# Side-chain swaps in a minibinder against a DUF4219 protein

The target was the DUF4219 domain-containing protein of Austropuccinia psidii MF-1, or possibly one domain of it.

Target sequence: MPEKPLLNNTSHIPILDGHNYTLWSIMMDVELSARGLREFCHSDTPLSSDPSKLIEWNQDNIEVVQLILSRLHQEIIISIVDRLTVKSAKALWAKITIKFAFQTVTNRGRTWVHW

Starting binder sequence: SKKEEKKESLVFALFRLLKKSNPGFSGSKKEKKKWVEKNFPNDDDIVNNFLKYIVYRLQADLVAEQAKAAGLSEEEIKAIEAEFKKKAEAVKSA

Folding the sequences together gives this model.
């Protein structure tokens, strides 16, 4: 308990609502980095024959999944969660990125892909 | 109310994540509502808590697969899987 921050100390991260992805992703990345958990969004599951390490990694992965989900608008939660994304911080982060990072600045019904 | 109706709709949408073999799977809307009321009585944060339950429950399945791939014994696999199932059940007691 004292080694990890409380969940409610994440109130500084905005709730993702489809319009604020850039700010949400920066603030989430900063928070995950501060917790030493950023890697779970970008790396595959390590293998270990040590039961304690296997449990520890999976508990850390769940912490990341829960943190990300706690800062999504509930309508977005329903559109993002599936059997893979609820089990994998990497899959969850990737799906949110695909859905929101490539949304364009509105240009009267036009869409750009920013490169 | 509109708030209660929306909350109920979101809870029902989350049931799609469960498989037949998972606890909480139910065939009818009435049975799902009864299960939720039994397991999450008067829970003001039901959408988040039910999702938390699902995360742990599905993770129990995944960690069993990982333990098997790592070459752990059947006894060790069952023990690790049980740890995550226990965490899923603990969500209900809040």
């Amino acid at each position: 308990m004292p080694e990890k921050p409380l969940l409610n100390n994440t109130s500084h991260i905005p709730i993702l609502d489809g319009h604020n992805y850039t700010l949400w992703s920066i603030m989430m990345d900063v928070e995950l980095s501060a917790r030493g958990l950023r890697e779970f969004c970008h790396s595959d599951t390590p293998l270990s024959s040590d039961p304690s390490k296997l449990i520890e990694w999976n508990q850390d992965n769940i912490e990341v999944v829960q943190l990300i989900l706690s800062r999504l608008h509930q309508e977005i939660i329903i559109s993002i969660v599936d059997r893979l994304t609820v089990k994998s911080a990497k899959a969850l982060w990737a799906k949110i990125t695909i859905k929101f990072a490539f949304q364009t600045v509105t240009n009267r019904g036009r869409t750009w892909v920013h490169w | 109310s509109k708030k209660e109706e929306k909350k109920e709709s979101l809870v029902f949408a989350l049931f799609r994540l469960l498989k037949k073999s998972n606890p909480g799977f139910s065939g009818s809307k009435k049975e799902k509502k009864k299960w939720v009321e039994k397991n999450f009585p008067n829970d003001d944060d039901i959408v988040n808590n039910f999702l938390k339950y699902i995360v742990y429950r599905l993770q129990a399945d995944l960690v069993a697969e990982q333990a098997k791939a790592a070459g752990l014994s059947e006894e060790e696999i069952k023990a690790i899987e049980a740890e995550f199932k226990k965490k899923a059940e603990a969500v209900k007691s809040a």

All structures and binding outcomes described here were predicted by computation rather than measured.

Round 1. L18I+Q66L made the binder much less likely to bind, by the model. The backbone of L18, in helix 1, had hydrogen-bonded to target R83, while binder Q66, in helix 3, had touched target L54 and hydrogen-bonded to target N58. Leucine cannot form that side-chain bond, but the variant could not be placed reliably, and neither swap could be blamed alone.

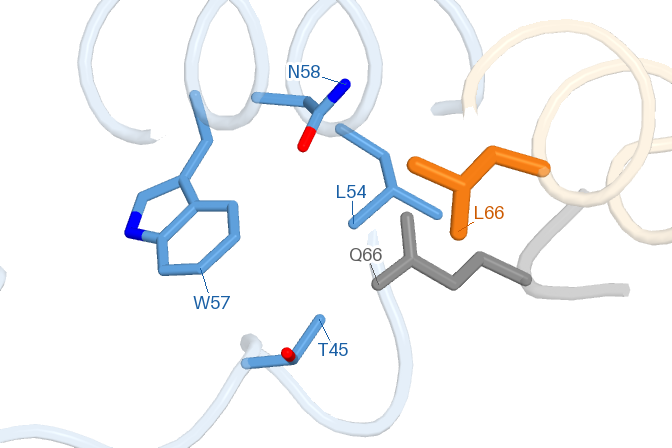
Binder swap Q66L near target T45, L54, W57 and N58, with the old side chain gray, the new one orange and target residues blue. The close-ups each come from a single predicted structure, whose polar contacts are dashed; the text goes by what most predictions agree on, which may be fewer bonds.

Round 2. K52E brought a large predicted loss against the starting design. The lysine in helix 3 had rested against target Q66, which glutamate only grazed. A shorter, negatively charged side chain apparently suited this spot poorly.

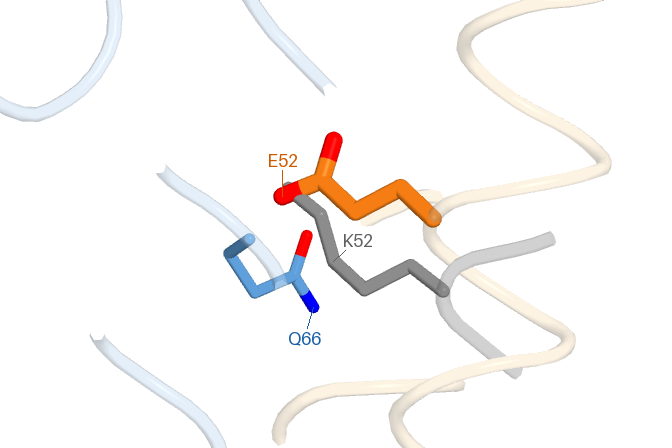
Binder swap K52E beside target Q66.

Round 3. The calculation strongly disfavored L62I. This helix 3 position still touched target K87, but binder L14 lost target I78 and binder L58 lost target K87, despite new contacts elsewhere. Isoleucine branches next to the backbone, which may have disturbed the fit.

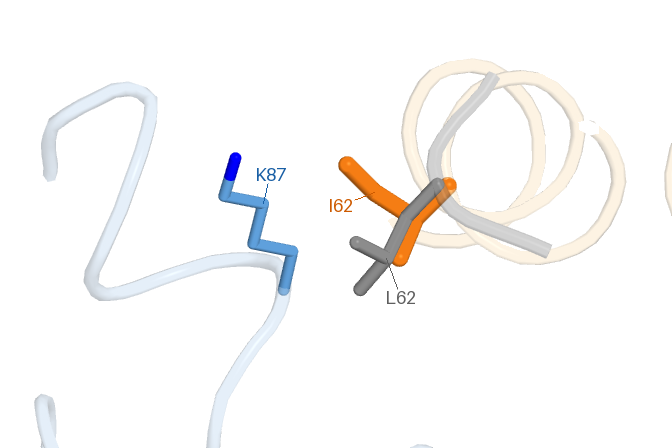
Binder swap L62I beside target K87.

Round 4. With L51F+V55K, the design was predicted to bind far worse. In helix 3, L51 had met target L69 and I77, and V55 had met target I62, V65 and Q66. Phenylalanine kept only L69, and lysine only I62. A bulky ring and a charge probably fitted this largely hydrophobic surface badly, though their effects were not separated.

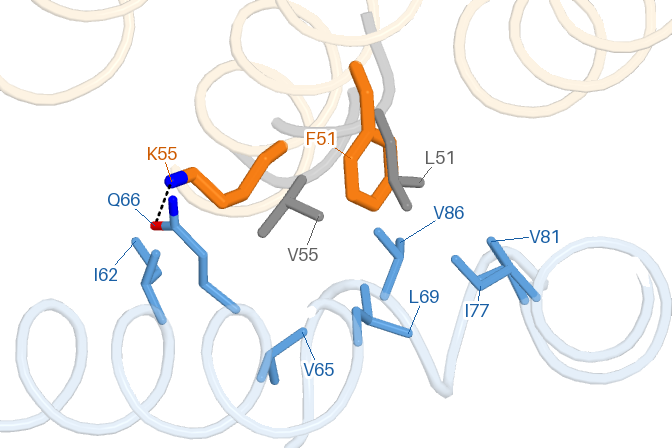
Binder swaps L51F and V55K among target I62, V65, Q66, L69, I77, V81 and V86.

Round 5. L72V gave a predicted loss. The leucine, in a binder loop, had touched target S49 and P51, whereas valine reached only S49. Binder V63 and Q66 also lost target L54, and binder V55 lost target I62, suggesting that the shorter side chain loosened the neighboring interface.

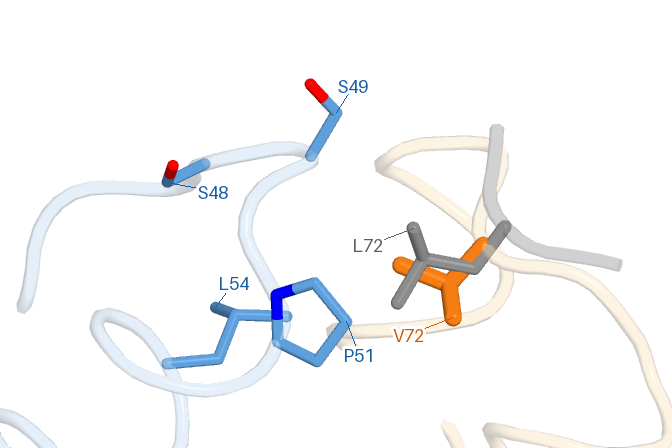
Binder swap L72V near target S48, S49, P51 and L54.

Round 6. L58K was heavily disfavored by the calculation. The helix 3 leucine had lain against target R83 and K87, while lysine lay against V86 and K87. Hydrogen bonds from binder R16 and L17 to target R83 disappeared, as did the one from R16 to target I78. Adding positive charge near two basic target residues may have been the cause.

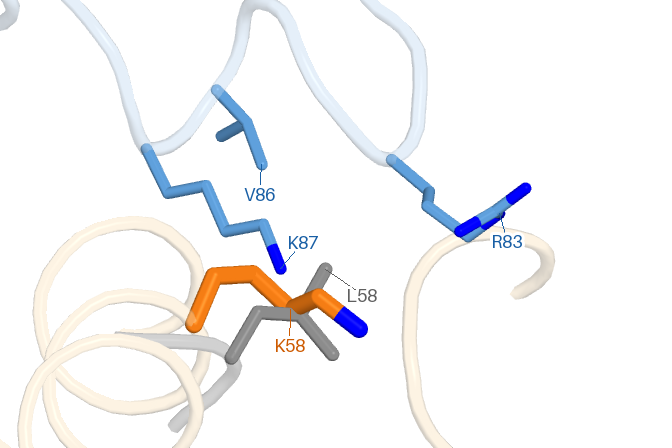
Binder swap L58K near target R83, V86 and K87.

Round 7. R16Q+V47N produced a large predicted loss. R16, in helix 1, had hydrogen-bonded to the backbone of target I78 and V81, and through its own backbone to target R83. Glutamine held no lasting contact. In helix 3, N47 hydrogen-bonded to target Q74, which valine had simply touched. Losing the arginine's bonds plausibly outweighed this, but neither swap was tested alone.

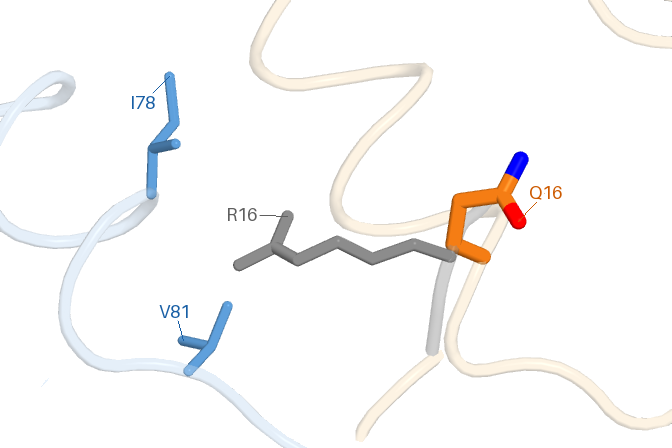
Binder swap R16Q near target I78 and V81.

Round 8. K52L left predicted binding essentially unchanged and was not kept. Leucine preserved the contact with target Q66, although binder R16 lost its bond to target I78 and binder V63 lost target L54. Set beside K52E, this suggested that position 52 needed contact more than positive charge.

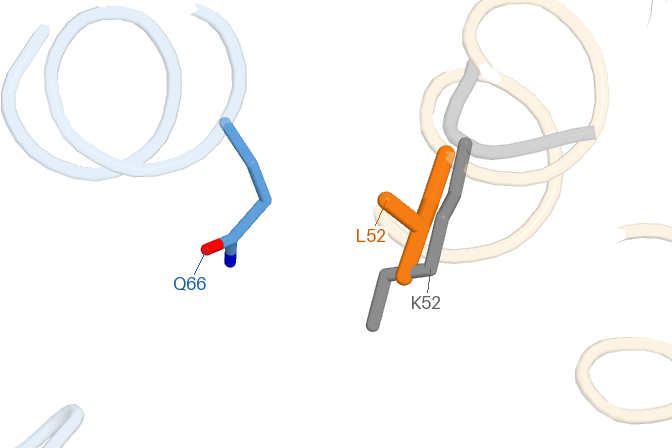
Binder swap K52L beside target Q66.

Round 9. L62R+L72H was favored by the calculation and became the best design so far. R62 retained leucine's contact with target K87, hydrogen-bonded to its backbone and formed a salt bridge with target D44. H72 still touched target P51 and now hydrogen-bonded to the backbone of target S49. Both swaps added polar bonds that leucine's side chain cannot make, which may explain the gain, but their shares were unknown.

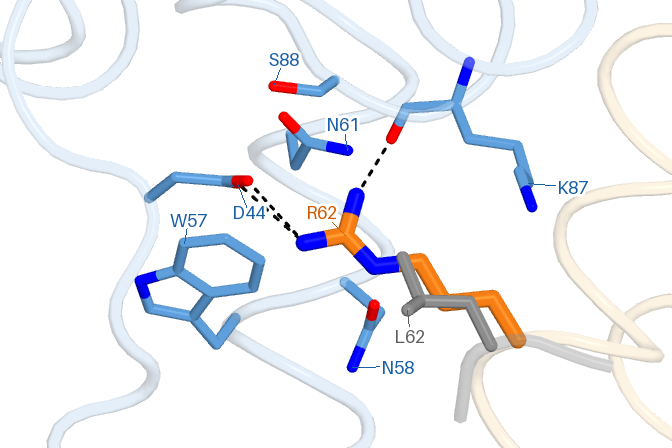
Binder swap L62R among target D44, W57, N58, N61, K87 and S88.

Round 10. Added to the best design so far, now carrying R62 and H72, L51V made binding much less likely, by the model. Valine kept target L69 but lost I77, as phenylalanine had, and new contacts elsewhere did not compensate. Leucine's length and shape seemed suited to spanning both residues.

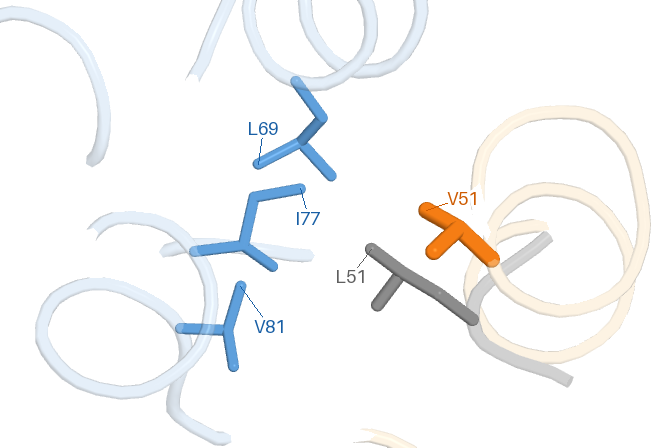
Binder swap L51V near target L69, I77 and V81.

Round 11. The L17M variant was predicted to bind worse than the best design so far. Like leucine, methionine at this helix 1 position touched target V81 and D82 and made a backbone hydrogen bond to target R83. The contacts did not explain the loss.

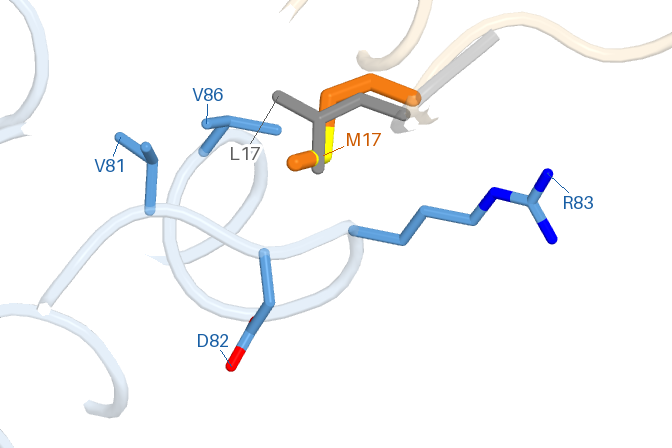
Binder swap L17M near target V81, D82, R83 and V86.

Round 12. A large predicted loss followed L17Q+N48T. Q17 kept only target V81, and the backbone bonds from binder positions 17 and 18 to target R83 vanished. In helix 3, N48 had merely brushed target Q74, and threonine made no persistent contact. The polar residue at 17 was the likelier cause, though it was not isolated.

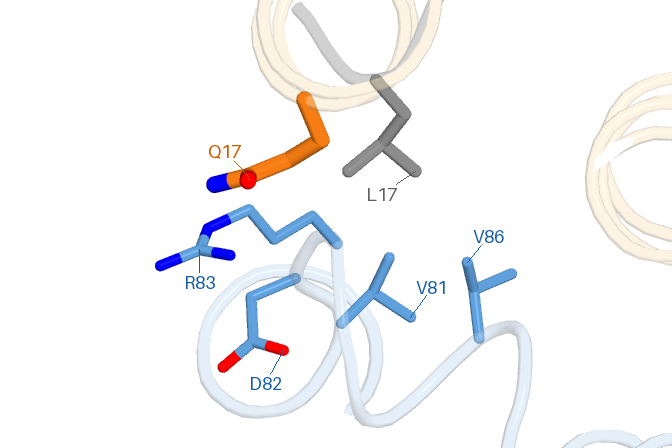
Binder swap L17Q near target V81, D82, R83 and V86.

Round 13. L17Y was strongly disfavored by the calculation. No trustworthy arrangement of the complex emerged to compare with leucine's hold on target V81, D82 and R83. Together, the variants at 17 suggested a site sensitive to shape, for which hydrophobicity alone was insufficient.

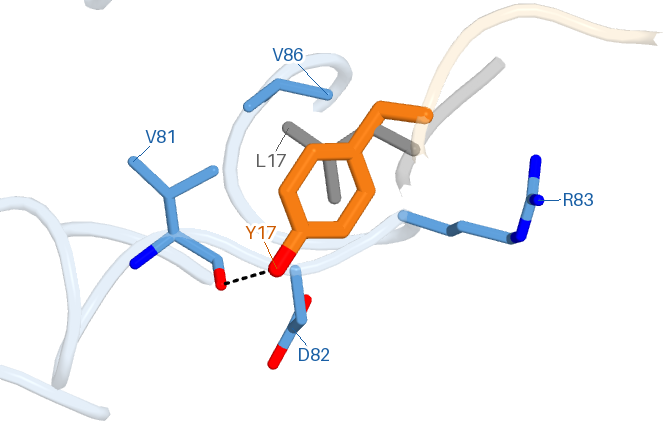
Binder swap L17Y near target V81, D82, R83 and V86.

Round 14. I80M yielded a predicted gain and was carried forward into the best design so far. In helix 4, isoleucine had touched target P51 and I55. Methionine kept both and also reached target L54, while binder R62 gained target W57. The longer, flexible side chain probably covered this hydrophobic patch more fully.

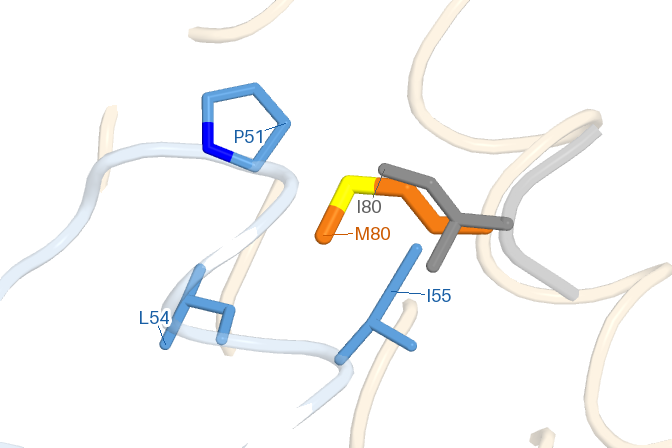
Binder swap I80M against target P51, L54 and I55.

Round 15. K20E was about as likely to bind as the best design so far, by the model, and was not adopted. Neither side chain at this helix 1 position stayed in touch with the target, which probably explained why reversing the charge mattered little.

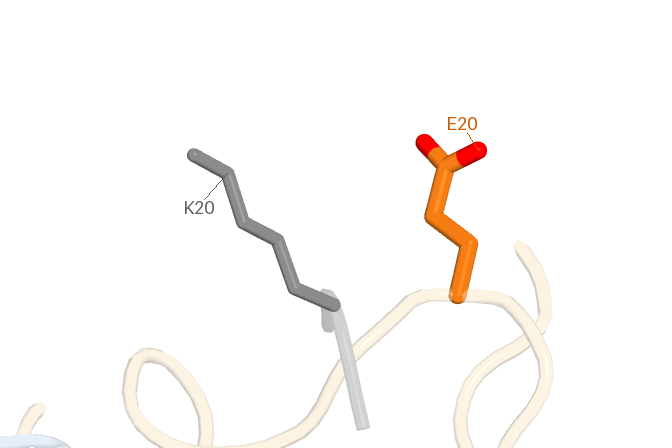
Binder swap K20E, with the old binder laid onto the new pose and no target residue close enough to draw.

Round 16. For V55Y+Y56V, the model predicted far worse binding. In helix 3, V55 had nestled against target I62, V65 and Q66, and Y56 against target I62 and Q66. The variant could not be positioned with confidence. Tyrosine may have crowded the valine's site, but removing the ring at 56 could also have contributed.

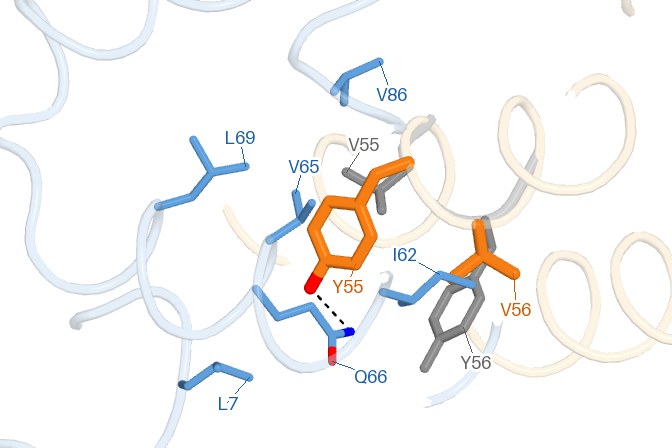
Binder swaps V55Y and Y56V near target L7, I62, V65, Q66, L69 and V86.

The best design overall carried L62R+L72H+I80M. It was predicted to bind better than the starting design, with a confidently modelled interface.

Final binder sequence: SKKEEKKESLVFALFRLLKKSNPGFSGSKKEKKKWVEKNFPNDDDIVNNFLKYIVYRLQADRVAEQAKAAGHSEEEIKAMEAEFKKKAEAVKSA

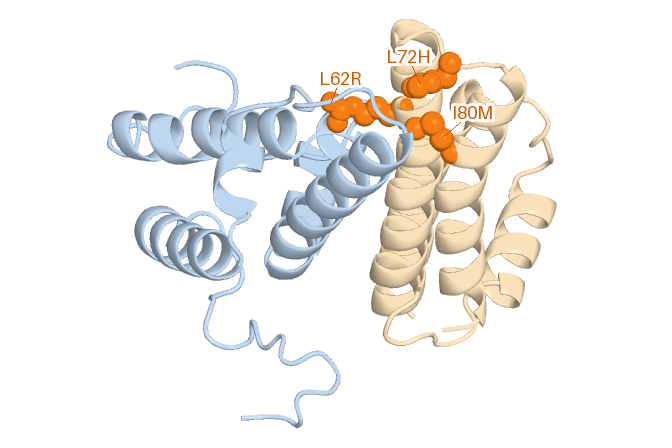
The whole final complex, with the target pale blue, the binder pale orange and side chains differing from the start as orange spheres.

Against this target, the predictions favored an aliphatic center: binder L17 at the target's V81–R83 loop, L51 across target L69 and I77, V55 against target I62 and V65, and L58 beside target V86 and K87. Farther along the interface they favored methionine at binder 80, covering target P51, L54 and I55. They also favored, as a pair, arginine at 62 reaching target D44 and histidine at 72 bonding to the backbone of target S49. Binder position 52 accepted lysine or leucine against target Q66. Binder R16, Y56 and Q66 appeared worth retaining, although each was changed only alongside another residue.

The predictions disfavored glutamate at binder 52, lysine at 58, isoleucine at 62, valine at 51 or 72, and every replacement tried for L17. Paired swaps that put rings or charge at 51 and 55 also fared poorly in the calculation.